# Nanobody changes at the interface with a DUF4920 protein

Target, a DUF4920 domain-containing protein from Gammaproteobacteria: MNPRILTGLLAAAFLTNAALADDAVIRLSEPVSTTETHEDFGTELPESDTLHSLGSAISKLDQLTGQSLLIETEIQQVCQKKGCFFIARDGDAVARVRFQDYGFFIPTDSAGKTVKLAGTLERVELTPEQSAHFAEDLGQDAEAGGMAEFEYQIMATSVRIPRA

Starting nanobody (VHH): QVQLQESGGGLVQAGGSLRLSCAASRSIPKIIAENWYRQPPGMQRELVATINGGGNTNYADSVKGRFTISRDRARNTVYLQMNSLKPEDTGVYYCNAFVAVNGPYDLEDYWGQGTQVTVSS

Co-folded model of the target and the binder:
Amino acid sequence: MNPRILTGLLAAAFLTNAALADDAVIRLSEPVSTTETHEDFGTELPESDTLHSLGSAISKLDQLTGQSLLIETEIQQVCQKKGCFFIARDGDAVARVRFQDYGFFIPTDSAGKTVKLAGTLERVELTPEQSAHFAEDLGQDAEAGGMAEFEYQIMATSVRIPRA
Amino acid sequence: QVQLQESGGGLVQAGGSLRLSCAASRSIPKIIAENWYRQPPGMQRELVATINGGGNTNYADSVKGRFTISRDRARNTVYLQMNSLKPEDTGVYYCNAFVAVNGPYDLEDYWGQGTQVTVSS
């Protein structure tokens, strides 16, 4: 055993073990509009006469197919790598929110907030492989929860996130 | 799969410029984001610049106004133009492509091997 190698490794390990406490939040996109109460990502949130809950929009999907909707929902979980999708929840209703053309992302610390978004809602059939990813993204054990045959997705053009 | 290769690093005086290139071995079909990271000596890798699938860019505060990320689709290459370089910009620079392989369900990172940038005072 070479004692010089152990000494060098220990010194490098001490330097690399320095605390990295505050690098958790990723904000890859600037908001396109900022007020005292909220930030808009993607496009500025459009006005609409009708604000849907996620559950209501899903229940009316056949009527709403192809329309851009204004939806209010809670963010359950945000993709921690880049903020490149989030899981929306309204009681038993769940949807994956994706961003058009990957043209914007949301902050990775947005979970727990109630947001408004503009987008189109659709039902997507899942392969068995995709069903396992769906369960994982919800924090469920695929074996324990069964295999979903579809999920709801929203292709969002705008997300309004409250500032605190 | 996809291989990324950085080039353009080297030794430069403070105030100087460098242009890094990141060439992909083939066209990348569904890019979520392409990124430049750097690892300063003795520190963790940190994000420097992003160009997303829609072409929008973002930068770390420490490099805003000095660095520009750009993409050349014809050459499968991403660039980082680094101007007004400072000694604190010294580090190993890595390119990264973040890709959706199976719709939104399989998300993969591809990494280059890194190129050294040294800014002397």

The site combined target loops (Arg27–Glu30, Lys81–Phe85 and Asp101–Phe105), strand residues including Arg96, Arg98 and Glu151, and a helix carrying Glu129, Gln130 and His133. The nanobody's CDR1 and CDR2 gathered around the Asp101–Phe105 loop, while CDR3 reached from the Lys81–Phe85 loop to the helix. Numbering is sequential along each chain and follows no antibody scheme.

The structures and binding effects here are computed predictions, presumably sensible, but none was measured. Each design made one change to the baseline, the best nanobody up to that point.

## CDR3 at target Gln130 and Lys81

With N102G, predicted affinity decreased sharply. The nanobody's Asn102 had hydrogen-bonded to target Gln130, and the glycine design could not be placed reliably on the target. Glycine removes the amide and loosens the backbone, either of which may have unsettled CDR3.

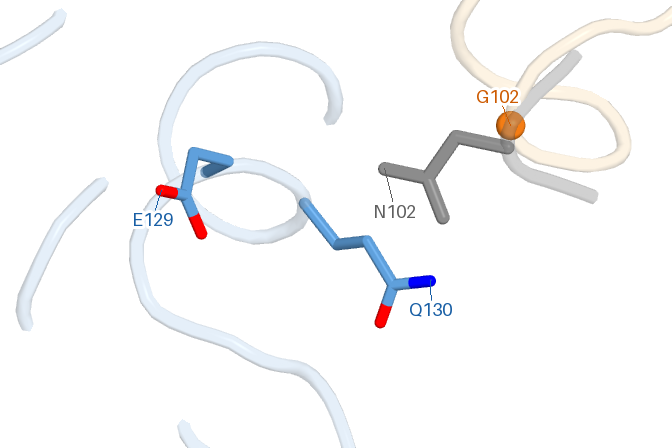
N102G near target Glu129 and Gln130, with the old side chain in gray, the new one in orange and target residues in blue. Throughout, dashed lines are the polar contacts of just the one model drawn; only those that persist from model to model count as bonds in the text.

D109K was strongly disfavored by the calculation. The nanobody's Asp109 had formed a salt bridge with target Lys81, and the charge reversal left the binding geometry uncertain. Repulsion between the two lysines is a likely cause.

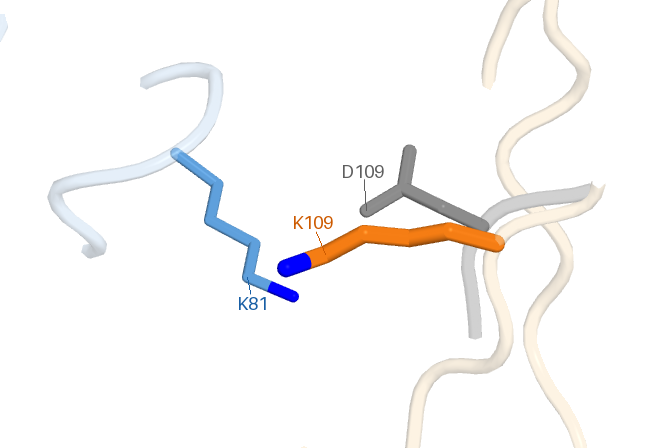
D109K laid onto the baseline's pose, with target Lys81.

N102T was predicted to diminish binding greatly. With threonine in place of the amide that had bonded to target Gln130, no dependable complex emerged. Threonine can form hydrogen bonds but is shorter and branched, so this design and N102G together suggest a need for asparagine's particular reach and shape.

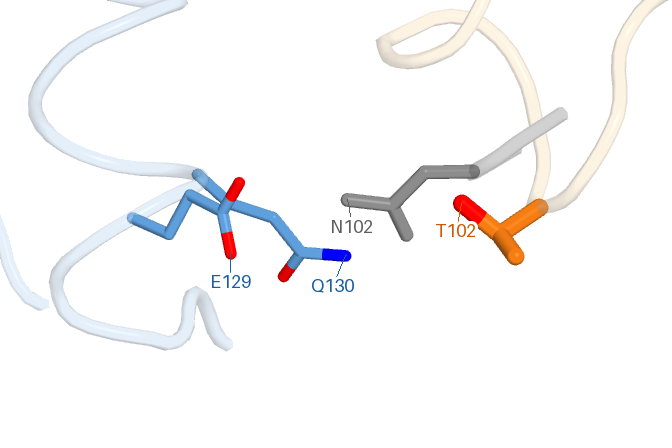
N102T beside target Glu129 and Gln130.

## Around target Tyr102, Gly103 and Cys84

K30R, in CDR1, was computed to be unfavorable. Neither lysine nor arginine held a lasting contact with the target, so the contacts did not explain the result.

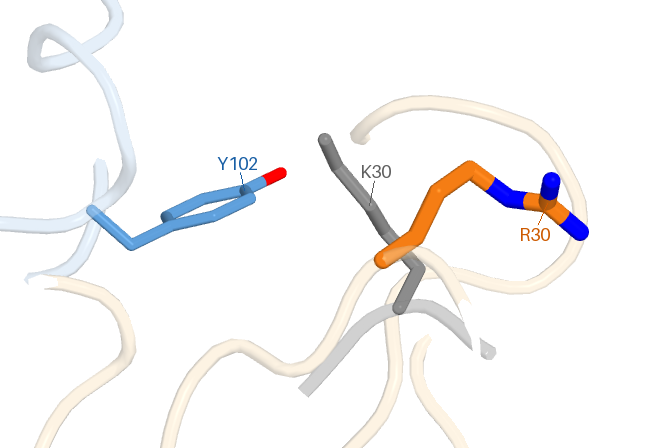
K30R, shown with target Tyr102.

After N56T, in CDR2, the modelled interaction got much weaker. The nanobody's Asn56 had hydrogen-bonded to the backbone of target Gly103, whereas threonine found no stable partner. The backbone bond from nanobody Gly53 to target Tyr102 also disappeared, and a new salt bridge from nanobody Asp109 to target Lys82 did not compensate. Asn56 probably helped align CDR2 with this target loop.

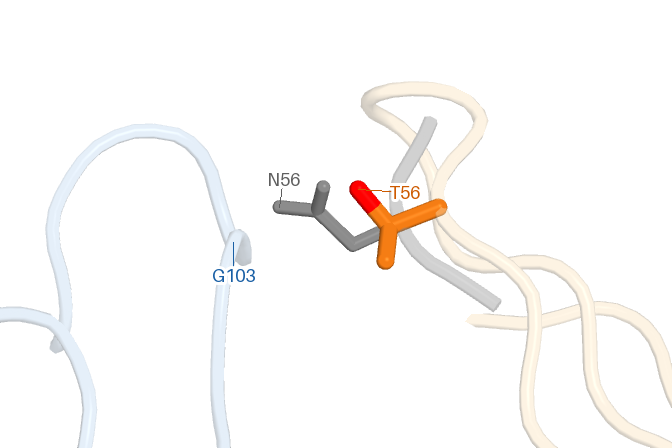
N56T next to target Gly103.

F98L, in CDR3, decreased predicted affinity. The phenylalanine ring had rested against target Lys81, Lys82 and Cys84, but leucine reached only Lys82, although nanobody Leu107 picked up contact with Lys81. A broad ring seems better suited to covering the cysteine and the hydrocarbon stems of the lysines.

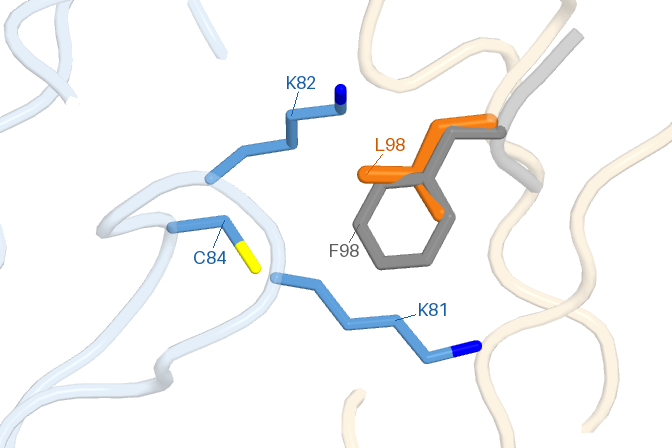
F98L with target Lys81, Lys82 and Cys84.

L107I left predicted affinity essentially unchanged. Both isomers lay against target Phe85, as might be expected of side chains so alike in size and hydrophobicity. A backbone hydrogen bond appeared between nanobody Gly54 and target Tyr102 without evident benefit, and the change was not kept.

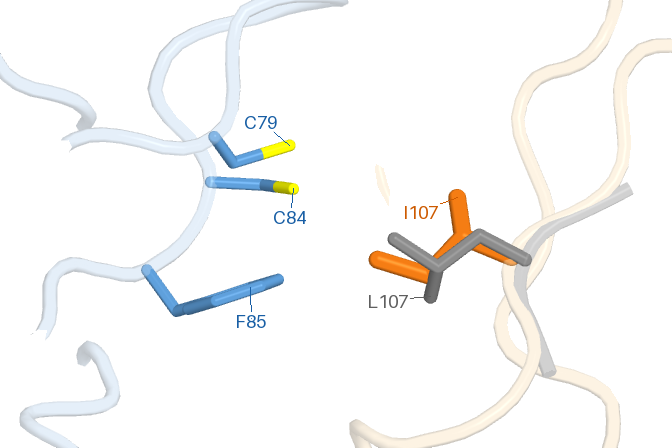
L107I among target Cys79, Cys84 and Phe85.

I31L, in CDR1, was computed to be highly unfavorable. The nanobody's Ile31 had only grazed target Tyr102, yet the leucine design had no trustworthy placement. So faint a contact does not account for so large an effect.

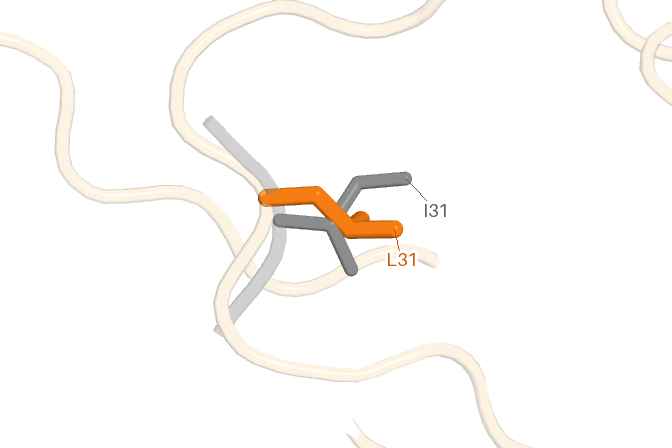
I31L, with no target residue near enough to be drawn.

The calculation disfavored G53Y. The nanobody's Gly53 had bonded backbone to backbone with target Tyr102, while tyrosine merely brushed target Asp101. Hydrogen bonds from nanobody Gly54 to target Asp101 and from nanobody Asp106 to target His133 were lost too, and new contacts with target Leu28, Lys82 and Cys84 did not make up the difference. Glycine may be what lets this turn approach the target backbone so closely.

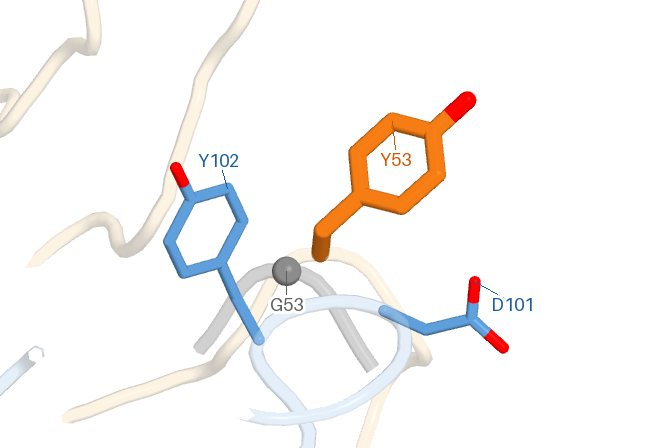
G53Y alongside target Asp101 and Tyr102.

With I32Y, the modelled interaction became far weaker. The nanobody's Ile32 had nestled among target Cys84, Tyr102 and Phe105, and the tyrosine design gave no convincing arrangement of the two proteins. This hydrophobic niche probably lacked room for a long ring with a polar tip.

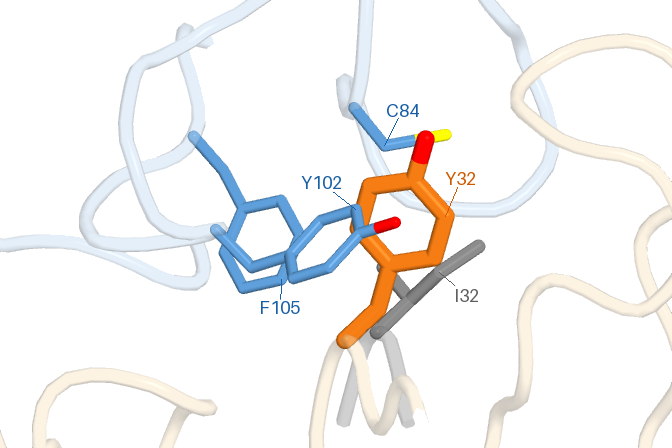
I32Y with target Cys84, Tyr102 and Phe105.

## The target helix and the Lys81–Phe85 loop

Y105T, in CDR3, brought a steep decrease in predicted affinity. The nanobody's Tyr105 had fitted against target Arg96, Leu126, Gln130, His133 and Glu151. Its side chain had hydrogen-bonded to Glu151 and Gln153, and its backbone to His133. With threonine, the nanobody's position became uncertain, presumably because a short side chain could neither fill that space nor deliver its hydroxyl to the same partners.

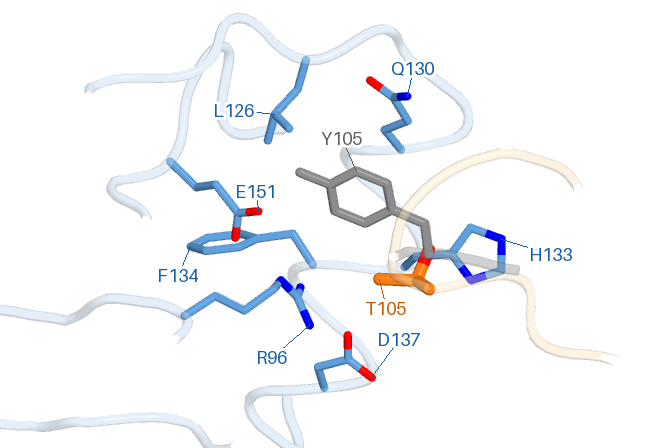
Y105T laid onto the baseline's pose, with target residues including Arg96, Leu126, Gln130, His133 and Glu151.

A33E, in CDR1, was computed to be roughly neutral. Alanine had touched target Phe105, and glutamate instead made a salt bridge with target Lys82. Meanwhile, nanobody Tyr37 lost its hydrogen bond to that lysine, and target Leu28 lost its packing with nanobody Thr50 and its backbone bond with nanobody Asn58. Nanobody Lys30 also came near the like-charged target Arg98. Gains and losses may have cancelled, and the starting nanobody remained the baseline.

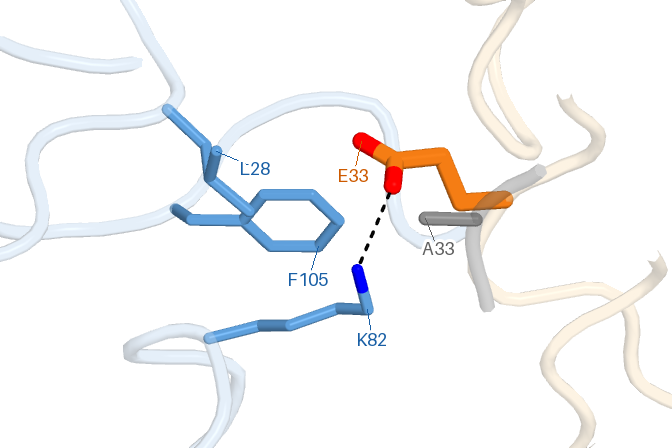
A33E near target Leu28, Lys82 and Phe105.

L107Q was predicted to boost binding and became the new baseline. Leucine had leaned on target Phe85, whereas glutamine lay against target Cys84. The gain came even though nanobody Thr50 drew back from target Leu28 and nanobody Asp109 lost its salt bridge with target Lys81. A flexible polar side chain may suit this spot better than leucine or isoleucine, but the contacts gave no clear reason.

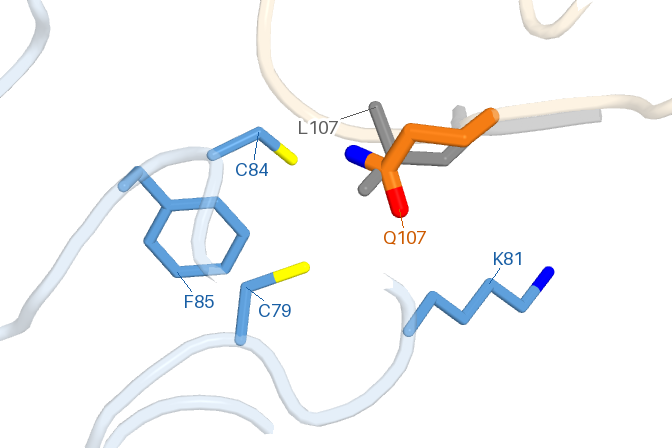
L107Q among target Cys79, Lys81, Cys84 and Phe85.

## CDR1 and CDR2 near target Leu28, Tyr102 and Phe105

N52T, added to the L107Q baseline, weakened the modelled interaction. The nanobody's Asn52 had hydrogen-bonded to the backbone of target Gly103 and pressed against both Gly103 and Phe105. Threonine retained only the Phe105 contact. As at nanobody position 56, an amide apparently reached the target backbone where a shorter hydroxyl side chain did not.

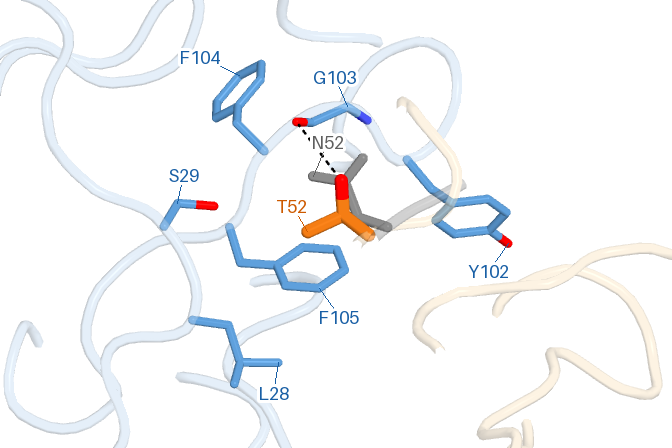
N52T with target Leu28, Ser29 and Tyr102 through Phe105.

I31Y made no appreciable difference to predicted affinity and was not carried forward. Like isoleucine, tyrosine only skimmed target Tyr102. Elsewhere, nanobody Lys30 settled against Tyr102, and nanobody Gln107 gained a backbone hydrogen bond to target Lys81. Why tyrosine was tolerated when leucine was not remained unclear, and the two were tried on different baselines.

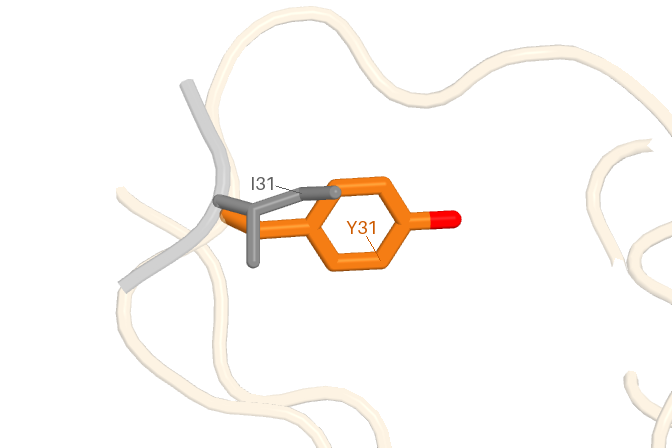
I31Y, with no target residue within drawing distance.

K30S was favored by the calculation and joined L107Q in the baseline. Neither lysine nor serine engaged the target consistently. Nanobody Phe98 and Gln107 lost contact with target Cys84, and nanobody Asn58 lost its bond to the backbone of target Leu28, so the contacts did not explain the gain. Since arginine had been disfavored here, a long, positive side chain may have been a liability.

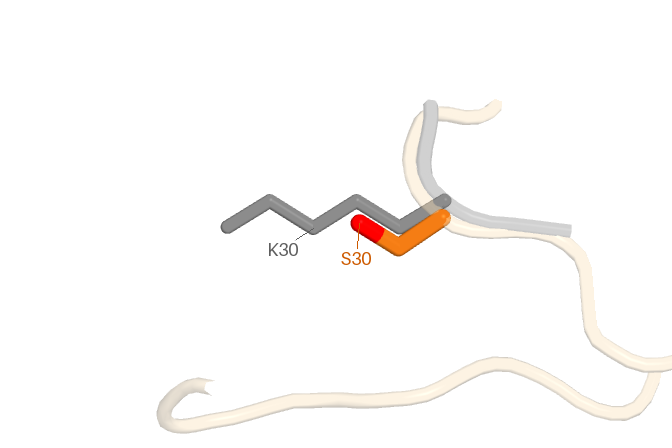
K30S, with no target residue close enough to appear.

With T50M, predicted affinity increased, and the change was kept. The nanobody's Thr50 had made only glancing contact with target Leu28 in the baseline, while methionine lay against both Leu28 and Phe105. Nanobody Asn58 regained its bond to the Leu28 backbone, and nanobody Ala33 met target Lys82. The longer, flexible side chain probably filled a hydrophobic gap that threonine had left open.

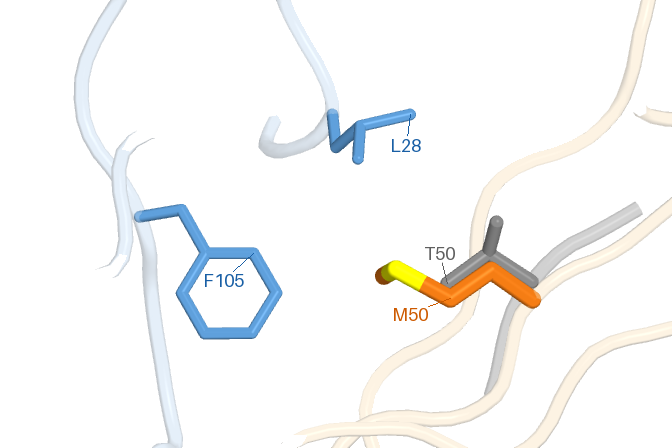
T50M beside target Leu28 and Phe105.

## The whole interface

The best design carried K30S, T50M and L107Q. Its predicted affinity was far higher than that of the starting nanobody, and its interface was modelled with confidence, with the salt bridge from nanobody Asp109 to target Lys81 present again.

Final nanobody: QVQLQESGGGLVQAGGSLRLSCAASRSIPSIIAENWYRQPPGMQRELVAMINGGGNTNYADSVKGRFTISRDRARNTVYLQMNSLKPEDTGVYYCNAFVAVNGPYDQEDYWGQGTQVTVSS

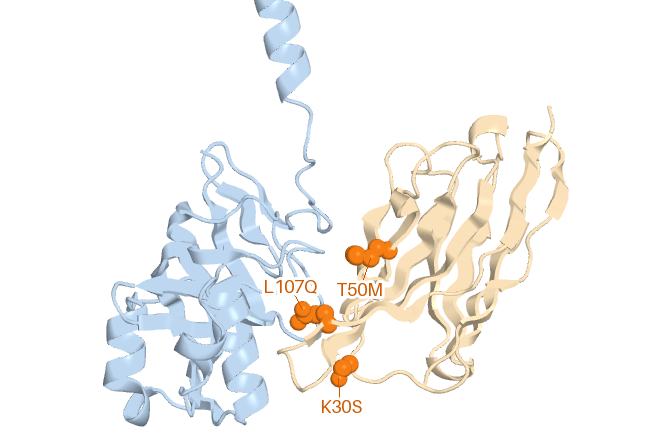
The whole final complex, with the target in pale blue, the nanobody in pale orange and side chains that differ from the start as orange spheres.

The predictions favor a binder that meets the backbone of the target's Asp101–Gly103 stretch with asparagines at 52 and 56 and a glycine at 53. Next to these, they favor well-fitted hydrophobic side chains: a compact Ile32 against target Cys84, Tyr102 and Phe105, and a longer Met50 spanning target Leu28 and Phe105.

In CDR3, they favor Tyr105 for its ring and hydroxyl between the target's helix and strands, and Asn102 for its amide at target Gln130. An aromatic Phe98 suits target Lys81 and Lys82, with an acidic Asp109 near Lys81. Glutamine at binder position 107 and serine at 30 are also preferred, for less certain reasons.

On the binder, the calculations argue against shortening the interface asparagines, shrinking the aromatics at 98 and 105, putting a bulky tyrosine at 32 or 53, and placing positive charge at 30 or 109. Leucine at 31 is also strongly disfavored, a reminder that a residue with little target contact is not necessarily free to change.